Student: The target is a Roadblock/LAMTOR2 domain-containing protein from Nitrososphaera sp.

Target sequence: MDLVTREYESLCEGVAGLAPSIIVSAVLSRGKVLASRVRPGIFIPEGKALDKILLQLDLLVGIPRTNEKAFGKVGYVVVNHGSGDHILFPLEGGHVMVVSVAGPYTHQLIQNVQRAIQDVAVRTGQSRS

Starting nanobody, numbered sequentially along the chain: QVQLQESGGGLVQAGGSLRLSCAASGTFDDDYAIGWYRQAPGKQREWVAGISSRGTTKYADFVKGRFTISRDNAKNTVFLQMNSLKPEDTAVYYCNRIQPFNPNKTSPWGKGTQVTVSS

Structure prediction before any mutation:
Amino acid sequence: MDLVTREYESLCEGVAGLAPSIIVSAVLSRGKVLASRVRPGIFIPEGKALDKILLQLDLLVGIPRTNEKAFGKVGYVVVNHGSGDHILFPLEGGHVMVVSVAGPYTHQLIQNVQRAIQDVAVRTGQSRS
Amino acid sequence: QVQLQESGGGLVQAGGSLRLSCAASGTFDDDYAIGWYRQAPGKQREWVAGISSRGTTKYADFVKGRFTISRDNAKNTVFLQMNSLKPEDTAVYYCNRIQPFNPNKTSPWGKGTQVTVSS
């Protein structure tokens, strides 16, 4: 396991601990899961259904990033479903962090996740520019 | 509507084995998982193991390779093979559905099946 993957696993574990309403934290790269933490007893989609979802999540971050020259860097994306949210955070290297939340949360949760992401970037020498 | 019935519990000596069954009647929704849970007297119910419709398995840390969950789709039955049983495994065991993005959705619990492990 390389250093970056180990740091992403630690990030997923730390983010999962930020609130009991977080049921999944994962880091994705081009439609693949690099690291994840799924709350015990929760199952995520598998097979082709998962492949489709991962591609959709990657596009949901990637499309607004094409407008960053006009509006600045994408901070996060929220996909609101009736029973929960996917909150997507762009990472360095074209990676995406997904935080899935089943229950209420405030903007403070988003800020706490952004802080955890920044702390990993500092520790690994990956700074925001 | 799906009804789940637990069976296979009993009294066994430490180090022994039991096989629990979770038989389903009715029709299942697509792409959902079945979990085994247990509740010891005076404790909260805890997740033990789960199996997805595609056969992917997950286990709680305390299982440590002693239990194996399996699924026979032809018989609509999920099994929990419990080996190397310890007195601390004594509990009522339940099976129930697991849904990915609906942890607040409650499903009715059955009566469960008692497992008693004597030292």
């Amino acid at each position: 396991m390389d250093l970056v993957t180990r740091e992403y696993e630690s990030l997923c574990e730390g983010v999962a601990g930020l609130a009991p309403s977080i049921i999944v934290s994962a880091v994705l790269s081009r439609g693949k899961v690099l690291a994840s933490r799924v709350r015990p007893g929760i199952f995520i989609p598998e097979g082709k259904a998962l492949d489709k979802i991962l591609l959709q999540l990657d596009l949901l971050v990637g499309i607004p990033r094409t407008n960053e020259k006009a509006f600045g860097k994408v901070g996060y994306v929220v996909v609101n479903h009736g029973s929960g949210d996917h909150i997507l955070f762009p990472l360095e290297g074209g990676h995406v962090m997904v935080v899935s939340v089943a229950g209420p949360y405030t903007h403070q949760l988003i800020q706490n996740v952004q802080r955890a992401i920044q702390d990993v970037a500092v520790r690994t020498g990956q700074s925001r520019s | 509507q799906v009804q789940l019935q637990e069976s296979g519990g009993g009294l066994v000596q430490a180090g022994g084995s039991l096989r629990l069954s979770c038989a389903a009647s009715g029709t299942f929704d697509d792409d959902y998982a079945i979990g085994w849970y247990r509740q010891a007297p005076g404790k909260q119910r805890e997740w033990v193991a789960g199996i997805s419709s595609r056969g992917t398995t997950k286990y709680a840390d305390f299982v440590k390779g002693r239990f194996t969950i399996s699924r026979d789709n032809a018989k609509n039955t999920v099994f929990l093979q419990m080996n190397s049983l310890k007195p601390e495994d004594t509990a009522v065991y339940y099976c129930n559905r697991i849904q990915p993005f609906n942890p607040n959705k409650t499903s009715p619990w059955g009566k469960g099946t008692q497992v008693t492990v004597s030292s």

Tutor: The structures, and every verdict on whether binding rises, falls or holds, are computed rather than measured.

Student: Summarise the predicted binding consequence of G50A with T56P, both in the nanobody's CDR2.

Tutor: Reduced binding is predicted, so the starting design remains the parent. Alanine adds a methyl group and proline constrains the backbone, but neither design has a reliable modelled position on the target, so contacts cannot explain the drop.

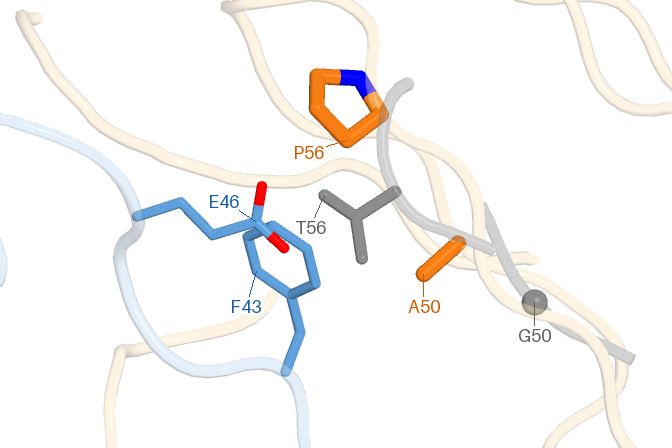
G50A and T56P near target F43 and E46, with old side chains gray, new ones orange and target residues blue. Dashes in these pictures mark polar contacts in a single prediction; the text follows the consensus of the predictions, so the two can differ.

Student: Gain, loss or no change from D31N in CDR1 with Q99Y in CDR3?

Tutor: A predicted gain, and this mutant becomes the parent. The pair removes a negative charge and adds an aromatic ring, and the nanobody now settles into a credible pose. Neither new residue touches the target consistently, so the effect may be indirect, and neither edit can take the credit alone.

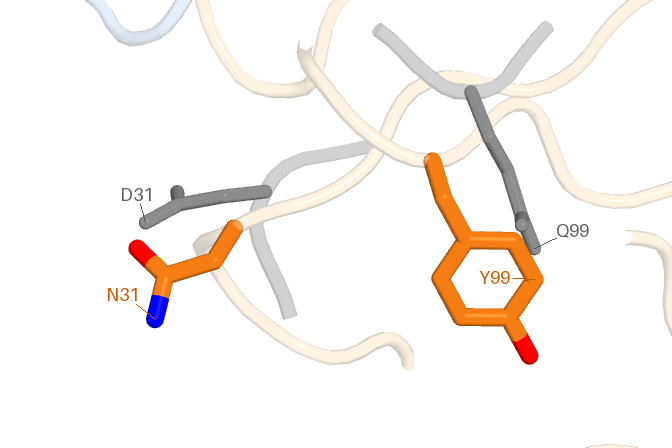
D31N and Q99Y, with no target residue close enough to be drawn.

Student: How would I51L, in CDR2, change the interaction with the target?

Tutor: It likely wouldn't change it, according to the prediction, and the parent stays. Isoleucine and leucine both only graze the target's F43. They are equally large and similarly hydrophobic, so moving a branch at such a marginal contact probably matters little.

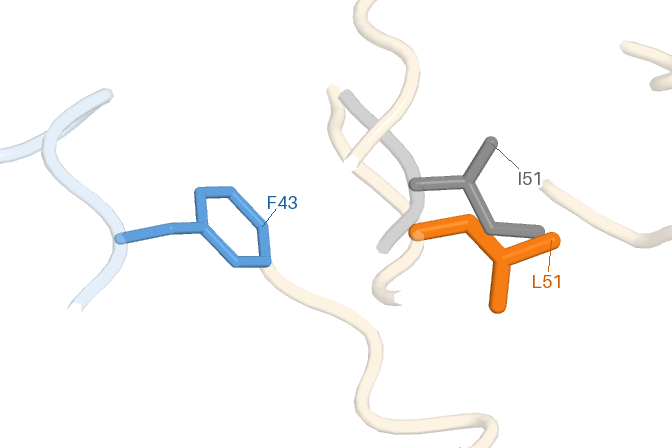
I51L beside target F43.

Student: True or false: T56I, in CDR2, would cost the binder some of its binding.

Tutor: True, binding is predicted to fall, and the edit is dropped. In the parent, T56 hydrogen-bonds to E46, in a loop of the target. Isoleucine keeps threonine's branched shape but has no hydroxyl to offer that carboxylate, which may be why the mutant has no dependable pose.

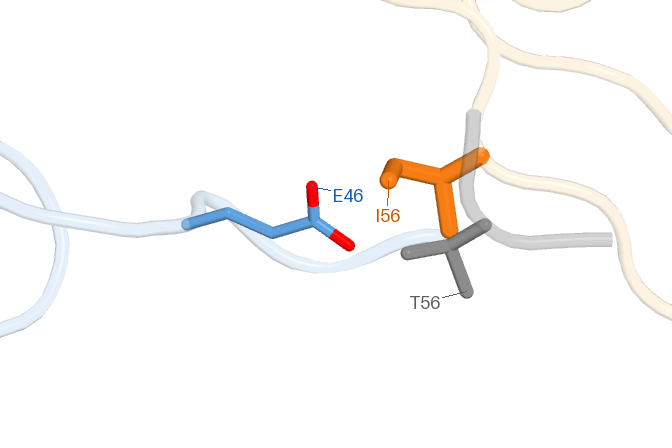
T56I beside target E46.

Student: Comment on whether K58Q, in CDR2, favours or disfavours binding.

Tutor: It does neither in the prediction, so K58 stays. Lysine hydrogen-bonds to the backbone of the target's I42 and rests against F43. Glutamine keeps both contacts and adds packing and a backbone hydrogen bond with G41, while the binder's framework residue W47 loses contact with target P40. These shifts may cancel, and the positive charge seems dispensable.

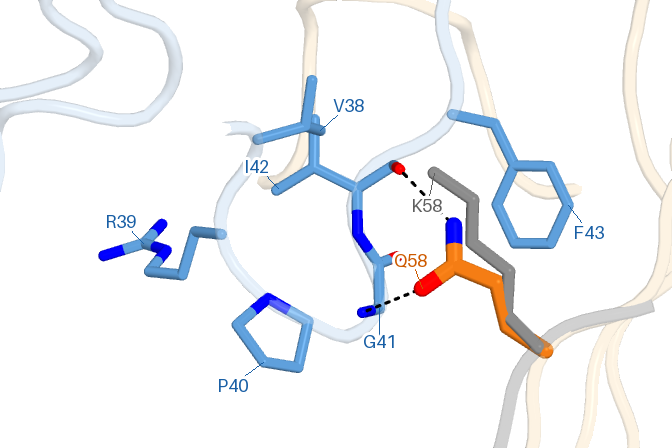
K58Q alongside the target stretch from V38 to F43.

Student: Is binding enhanced by P100F, in CDR3?

Tutor: Yes, it is predicted to be enhanced, and this is the new parent. Proline touches only the target's P45, whereas phenylalanine lies against F43, I44 and P45. The binder's N31 also gains a hydrogen bond to the backbone of target E46. A large aromatic ring plausibly covers this hydrophobic stretch better than compact proline can.

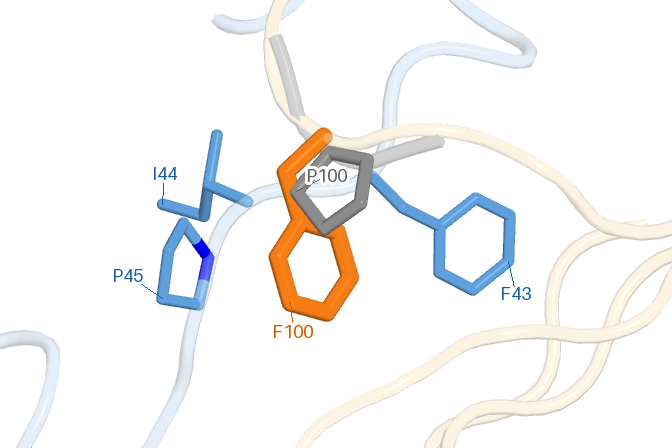
P100F with target F43, I44 and P45.

Student: Summarise the binding consequence of S52D, in CDR2.

Tutor: Greatly reduced binding is predicted, so S52 is kept. Serine sits against the target's F43 and hydrogen-bonds to E46, while the aspartate mutant cannot be placed with confidence. The likely trouble is that a hydrogen-bond donor gives way to a negative charge, right beside a negatively charged glutamate.

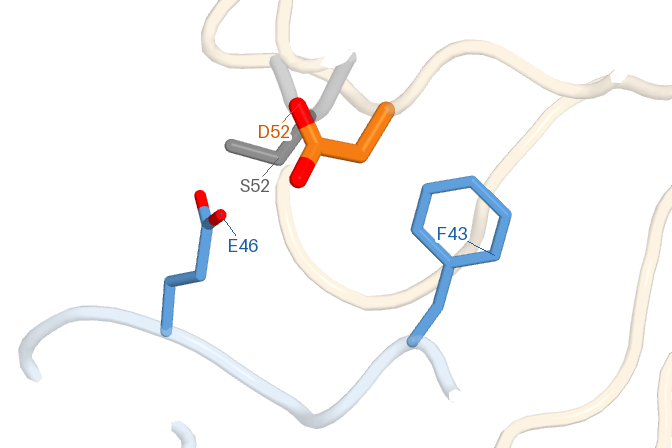
S52D near target F43 and E46.

Student: Gain, loss or no change from N102G, in CDR3?

Tutor: A large predicted gain, and it is carried forward. Asparagine touches the target's S83, while glycine makes no lasting contact. The telling change is at the binder's F100, which leaves target F43 and P45 for I23, V24 and I42, although its neighbour F101 gives up V24. Glycine allows backbone angles that most residues resist, so it may let CDR3 seat F100 more favourably.

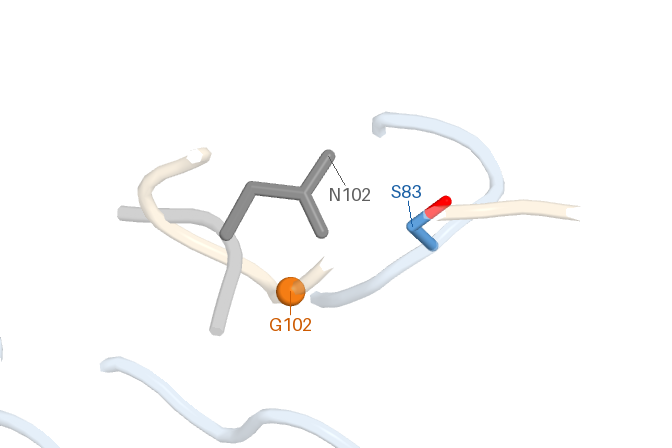
N102G beside target S83.

Student: How would T56N with K58W, both in CDR2, change the interaction?

Tutor: They are expected to weaken it severely, and neither is kept. The parent's T56 bonds to target E46, and K58 engages F43 and the I42 backbone, but the mutant has no trustworthy pose. Asparagine may present its donor at the wrong angle, or tryptophan may be too bulky. The pair doesn't separate these possibilities.

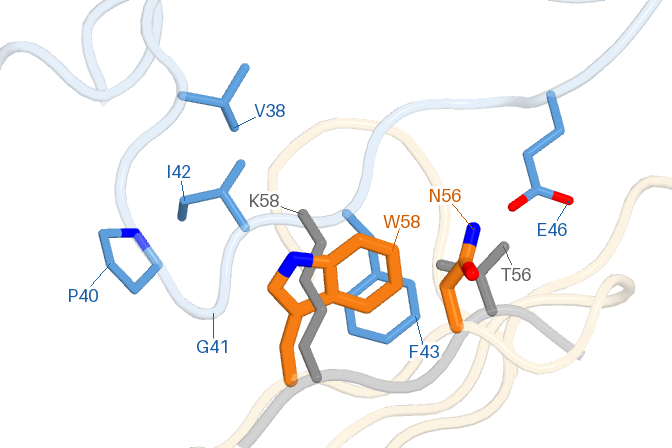
T56N and K58W near target residues including G41, I42, F43 and E46.

Student: True or false: F100P, restoring the original CDR3 proline, would cost the binder some binding.

Tutor: True, a large loss is predicted, so F100 stays. Its ring now nestles among the target's I23, V24, I42, I44, H86 and S100. Proline merely brushes I23, I42, F43 and P45, and the binder's N31 loses its contact with P45. Proline is probably too small to fill this largely hydrophobic site.

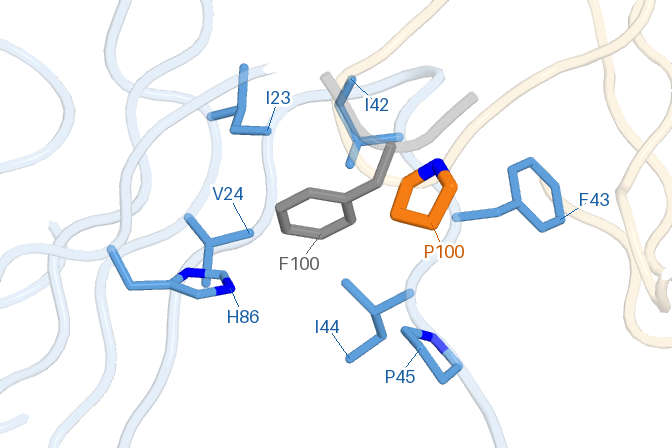
F100P with target I23, V24, I42 to P45, and H86.

Student: Comment on whether G50S with S52T, both in CDR2, favours or disfavours binding.

Tutor: The pair favours binding in the prediction and gives the new parent. G50 only skims the target's F43, and S50 has no consistent contact. T52 preserves serine's contact with F43 and hydrogen bond to E46, and also packs against E46. The binder's I98 gains target I42, while N31 loses P45 and K58 loses I42 and F43. Threonine's extra methyl may improve the fit while its hydroxyl keeps the bond, but G50S could contribute too.

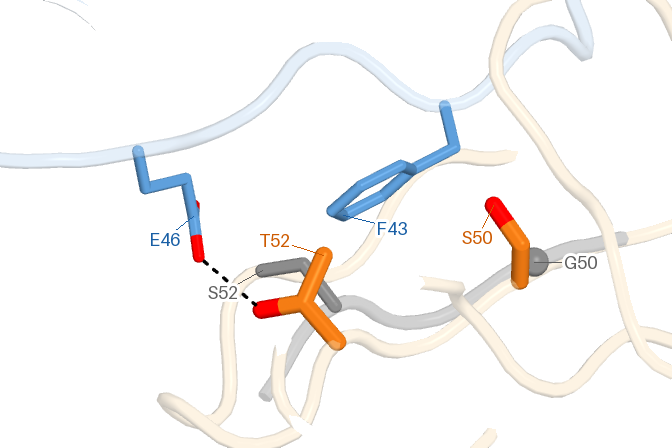
G50S and S52T near target F43 and E46.

Student: Is binding enhanced by Y99H, in CDR3?

Tutor: No, it is predicted to be diminished, and the parent stands. Y99 forms a backbone-to-backbone hydrogen bond with the target's F43, which histidine hardly touches. New contacts, from the binder's N31 to P45 and the E46 backbone and from I98 to F43, don't compensate. Since the lost bond belongs to the main chain, tyrosine's side chain may help by holding the loop in position.

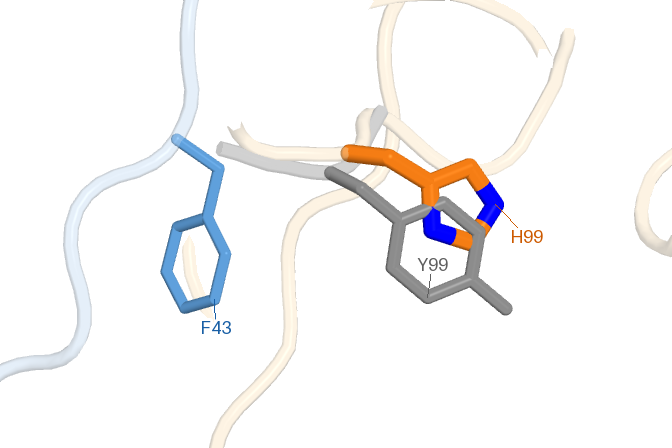
Y99H beside target F43.

Student: Summarise the binding consequence of Y99N at the same position.

Tutor: Sharply reduced binding is predicted, so tyrosine stays. The backbone bond to target F43 again fades to a faint contact, and the binder's F100 also loses target I42. A small polar side chain may support the loop poorly enough to disturb the ring next door.

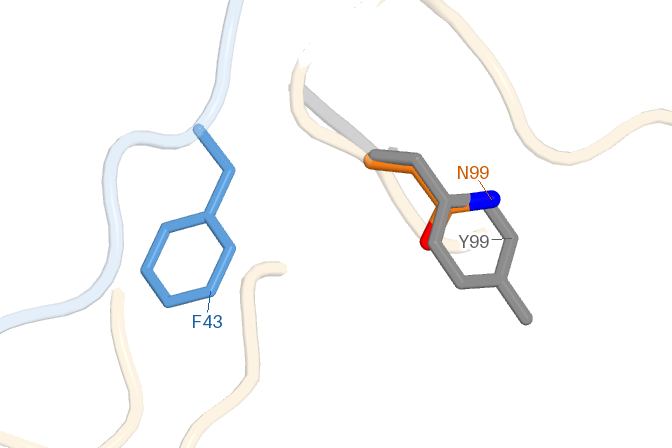
Y99N beside target F43.

Student: Gain, loss or no change from Y99A?

Tutor: A large predicted loss, and the parent is unchanged. Alanine also forfeits the backbone bond and only grazes target F43, so polarity alone is unlikely to explain asparagine's result. Histidine, which retains an aromatic ring, is the least costly of these three replacements, suggesting that a ring or its bulk helps here.

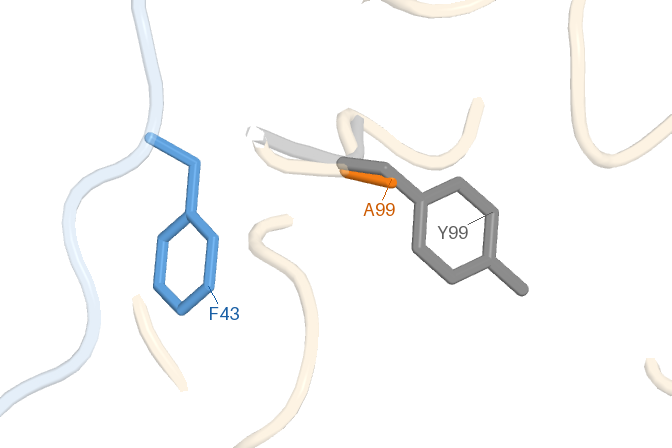
Y99A beside target F43.

Student: How would F100T, in CDR3, change the interaction?

Tutor: It would weaken it greatly, by prediction, and is not adopted. Threonine makes a hydrogen bond to the backbone of target F43 but gives up phenylalanine's packing with I23, V24, I42, I44, H86 and S100. One polar contact apparently cannot replace so much buried nonpolar surface.

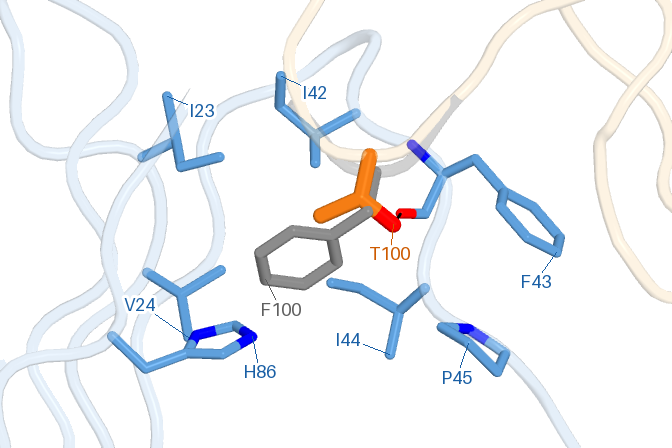
F100T with target I23, V24, I42 to P45, and H86.

Student: True or false: N31D in CDR1 with F100P in CDR3 would cost the binder some binding.

Tutor: True, much of the predicted binding is lost, and both edits are discarded. N31 lightly touches target F43, and aspartate does the same with F43, E46 and A49. Proline rests on F43 and P45 instead of filling phenylalanine's site. The binder's I98 shifts from I42 to F43, and F101 loses H81. F100P was already very costly alone in an earlier parent, so it could account for this without any harm from the added charge.

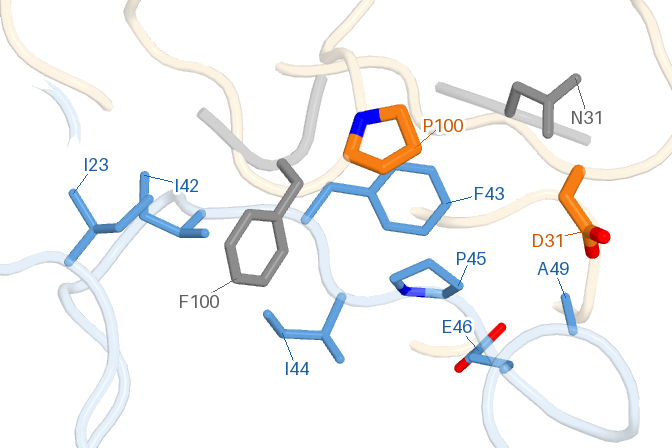
N31D and F100P near target I23, I42 to E46, and A49.

Student: Comment on whether N31I in CDR1 with F101T in CDR3 favours or disfavours binding.

Tutor: The pair strongly disfavours modelled binding, so the parent is retained. No convincing pose emerges. In the parent, N31 scarcely meets target F43, whereas F101 lies against I23, H81, S83, G84, D85, H86, V101 and A102. Shrinking that ring to threonine is the likelier cause, though neither edit is tested alone.

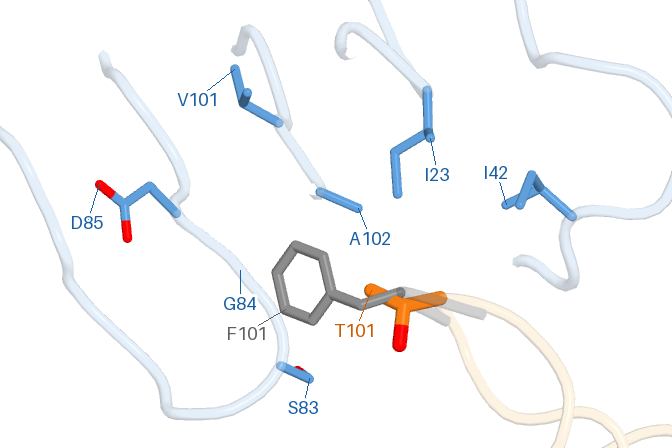
F101T with target I23, I42, S83 to D85, V101 and A102.

Student: Is binding enhanced by T56R in CDR2 with Y99L in CDR3?

Tutor: No, it is predicted to be greatly diminished, and neither edit is kept. Arginine replaces threonine's hydrogen bond to target E46 with a salt bridge, and leucine preserves the backbone bond to F43. The binder's N31 even gains a bond to the E46 backbone, and I98 gains F43. These contacts don't explain the loss, but they show that keeping the bond at position 99 is no guarantee.

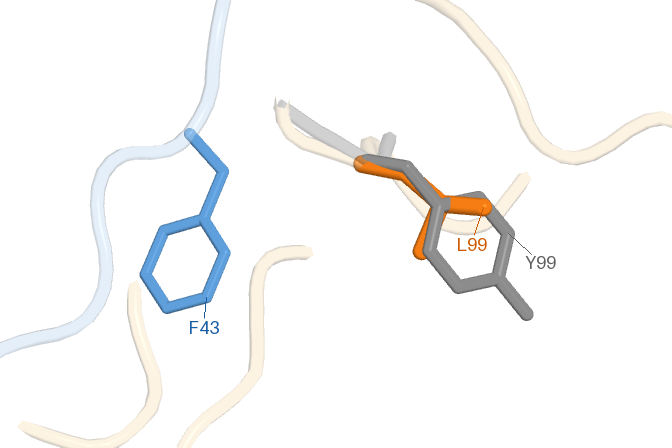
Y99L beside target F43.

Student: Which design is best overall?

Tutor: The one carrying D31N, G50S, S52T, Q99Y, P100F and N102G. It has a confidently modelled interface and is predicted to bind far better than the starting design.

Final sequence: QVQLQESGGGLVQAGGSLRLSCAASGTFDDNYAIGWYRQAPGKQREWVASITSRGTTKYADFVKGRFTISRDNAKNTVFLQMNSLKPEDTAVYYCNRIYFFGPNKTSPWGKGTQVTVSS

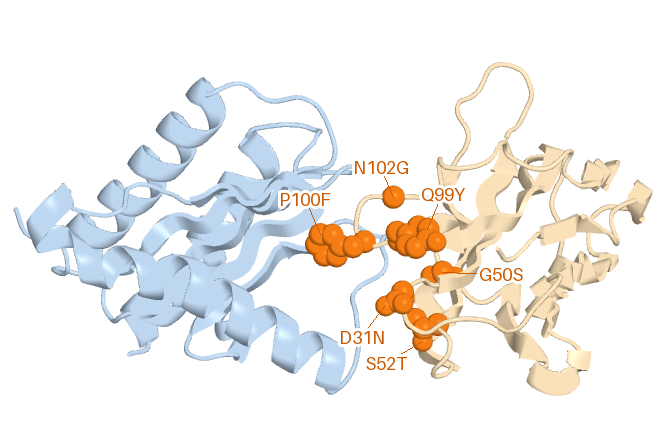
The final complex, with the target pale blue, the binder pale orange and side chains that differ from the start as orange spheres.

Student: What does this target want from a binder?

Tutor: The predictions favour two adjacent aromatic rings in CDR3. F100 fills the site around the target's I23, V24, I42 and I44, while F101 covers I23, the H81 to H86 region, V101 and A102, though the evidence for needing that second ring is less direct. Tyrosine is preferred at binder position 99, where the backbone pairs with target F43, and glycine at 102, probably for the loop shape it permits.

In CDR2, they favour small hydroxyl-bearing side chains, T52 and T56, donating hydrogen bonds to target E46, with R54 packed against it. The binder's W47, I98 and A33 complete the interface along the target's P40 to F43. Leucine at binder position 51 and glutamine at 58 appear tolerated in the parent where they are tried.

The predictions argue against a negative charge at 52, losing the hydroxyl at 56, and smaller side chains at 99 or 100. An added hydrogen bond or salt bridge does not by itself mean better predicted binding.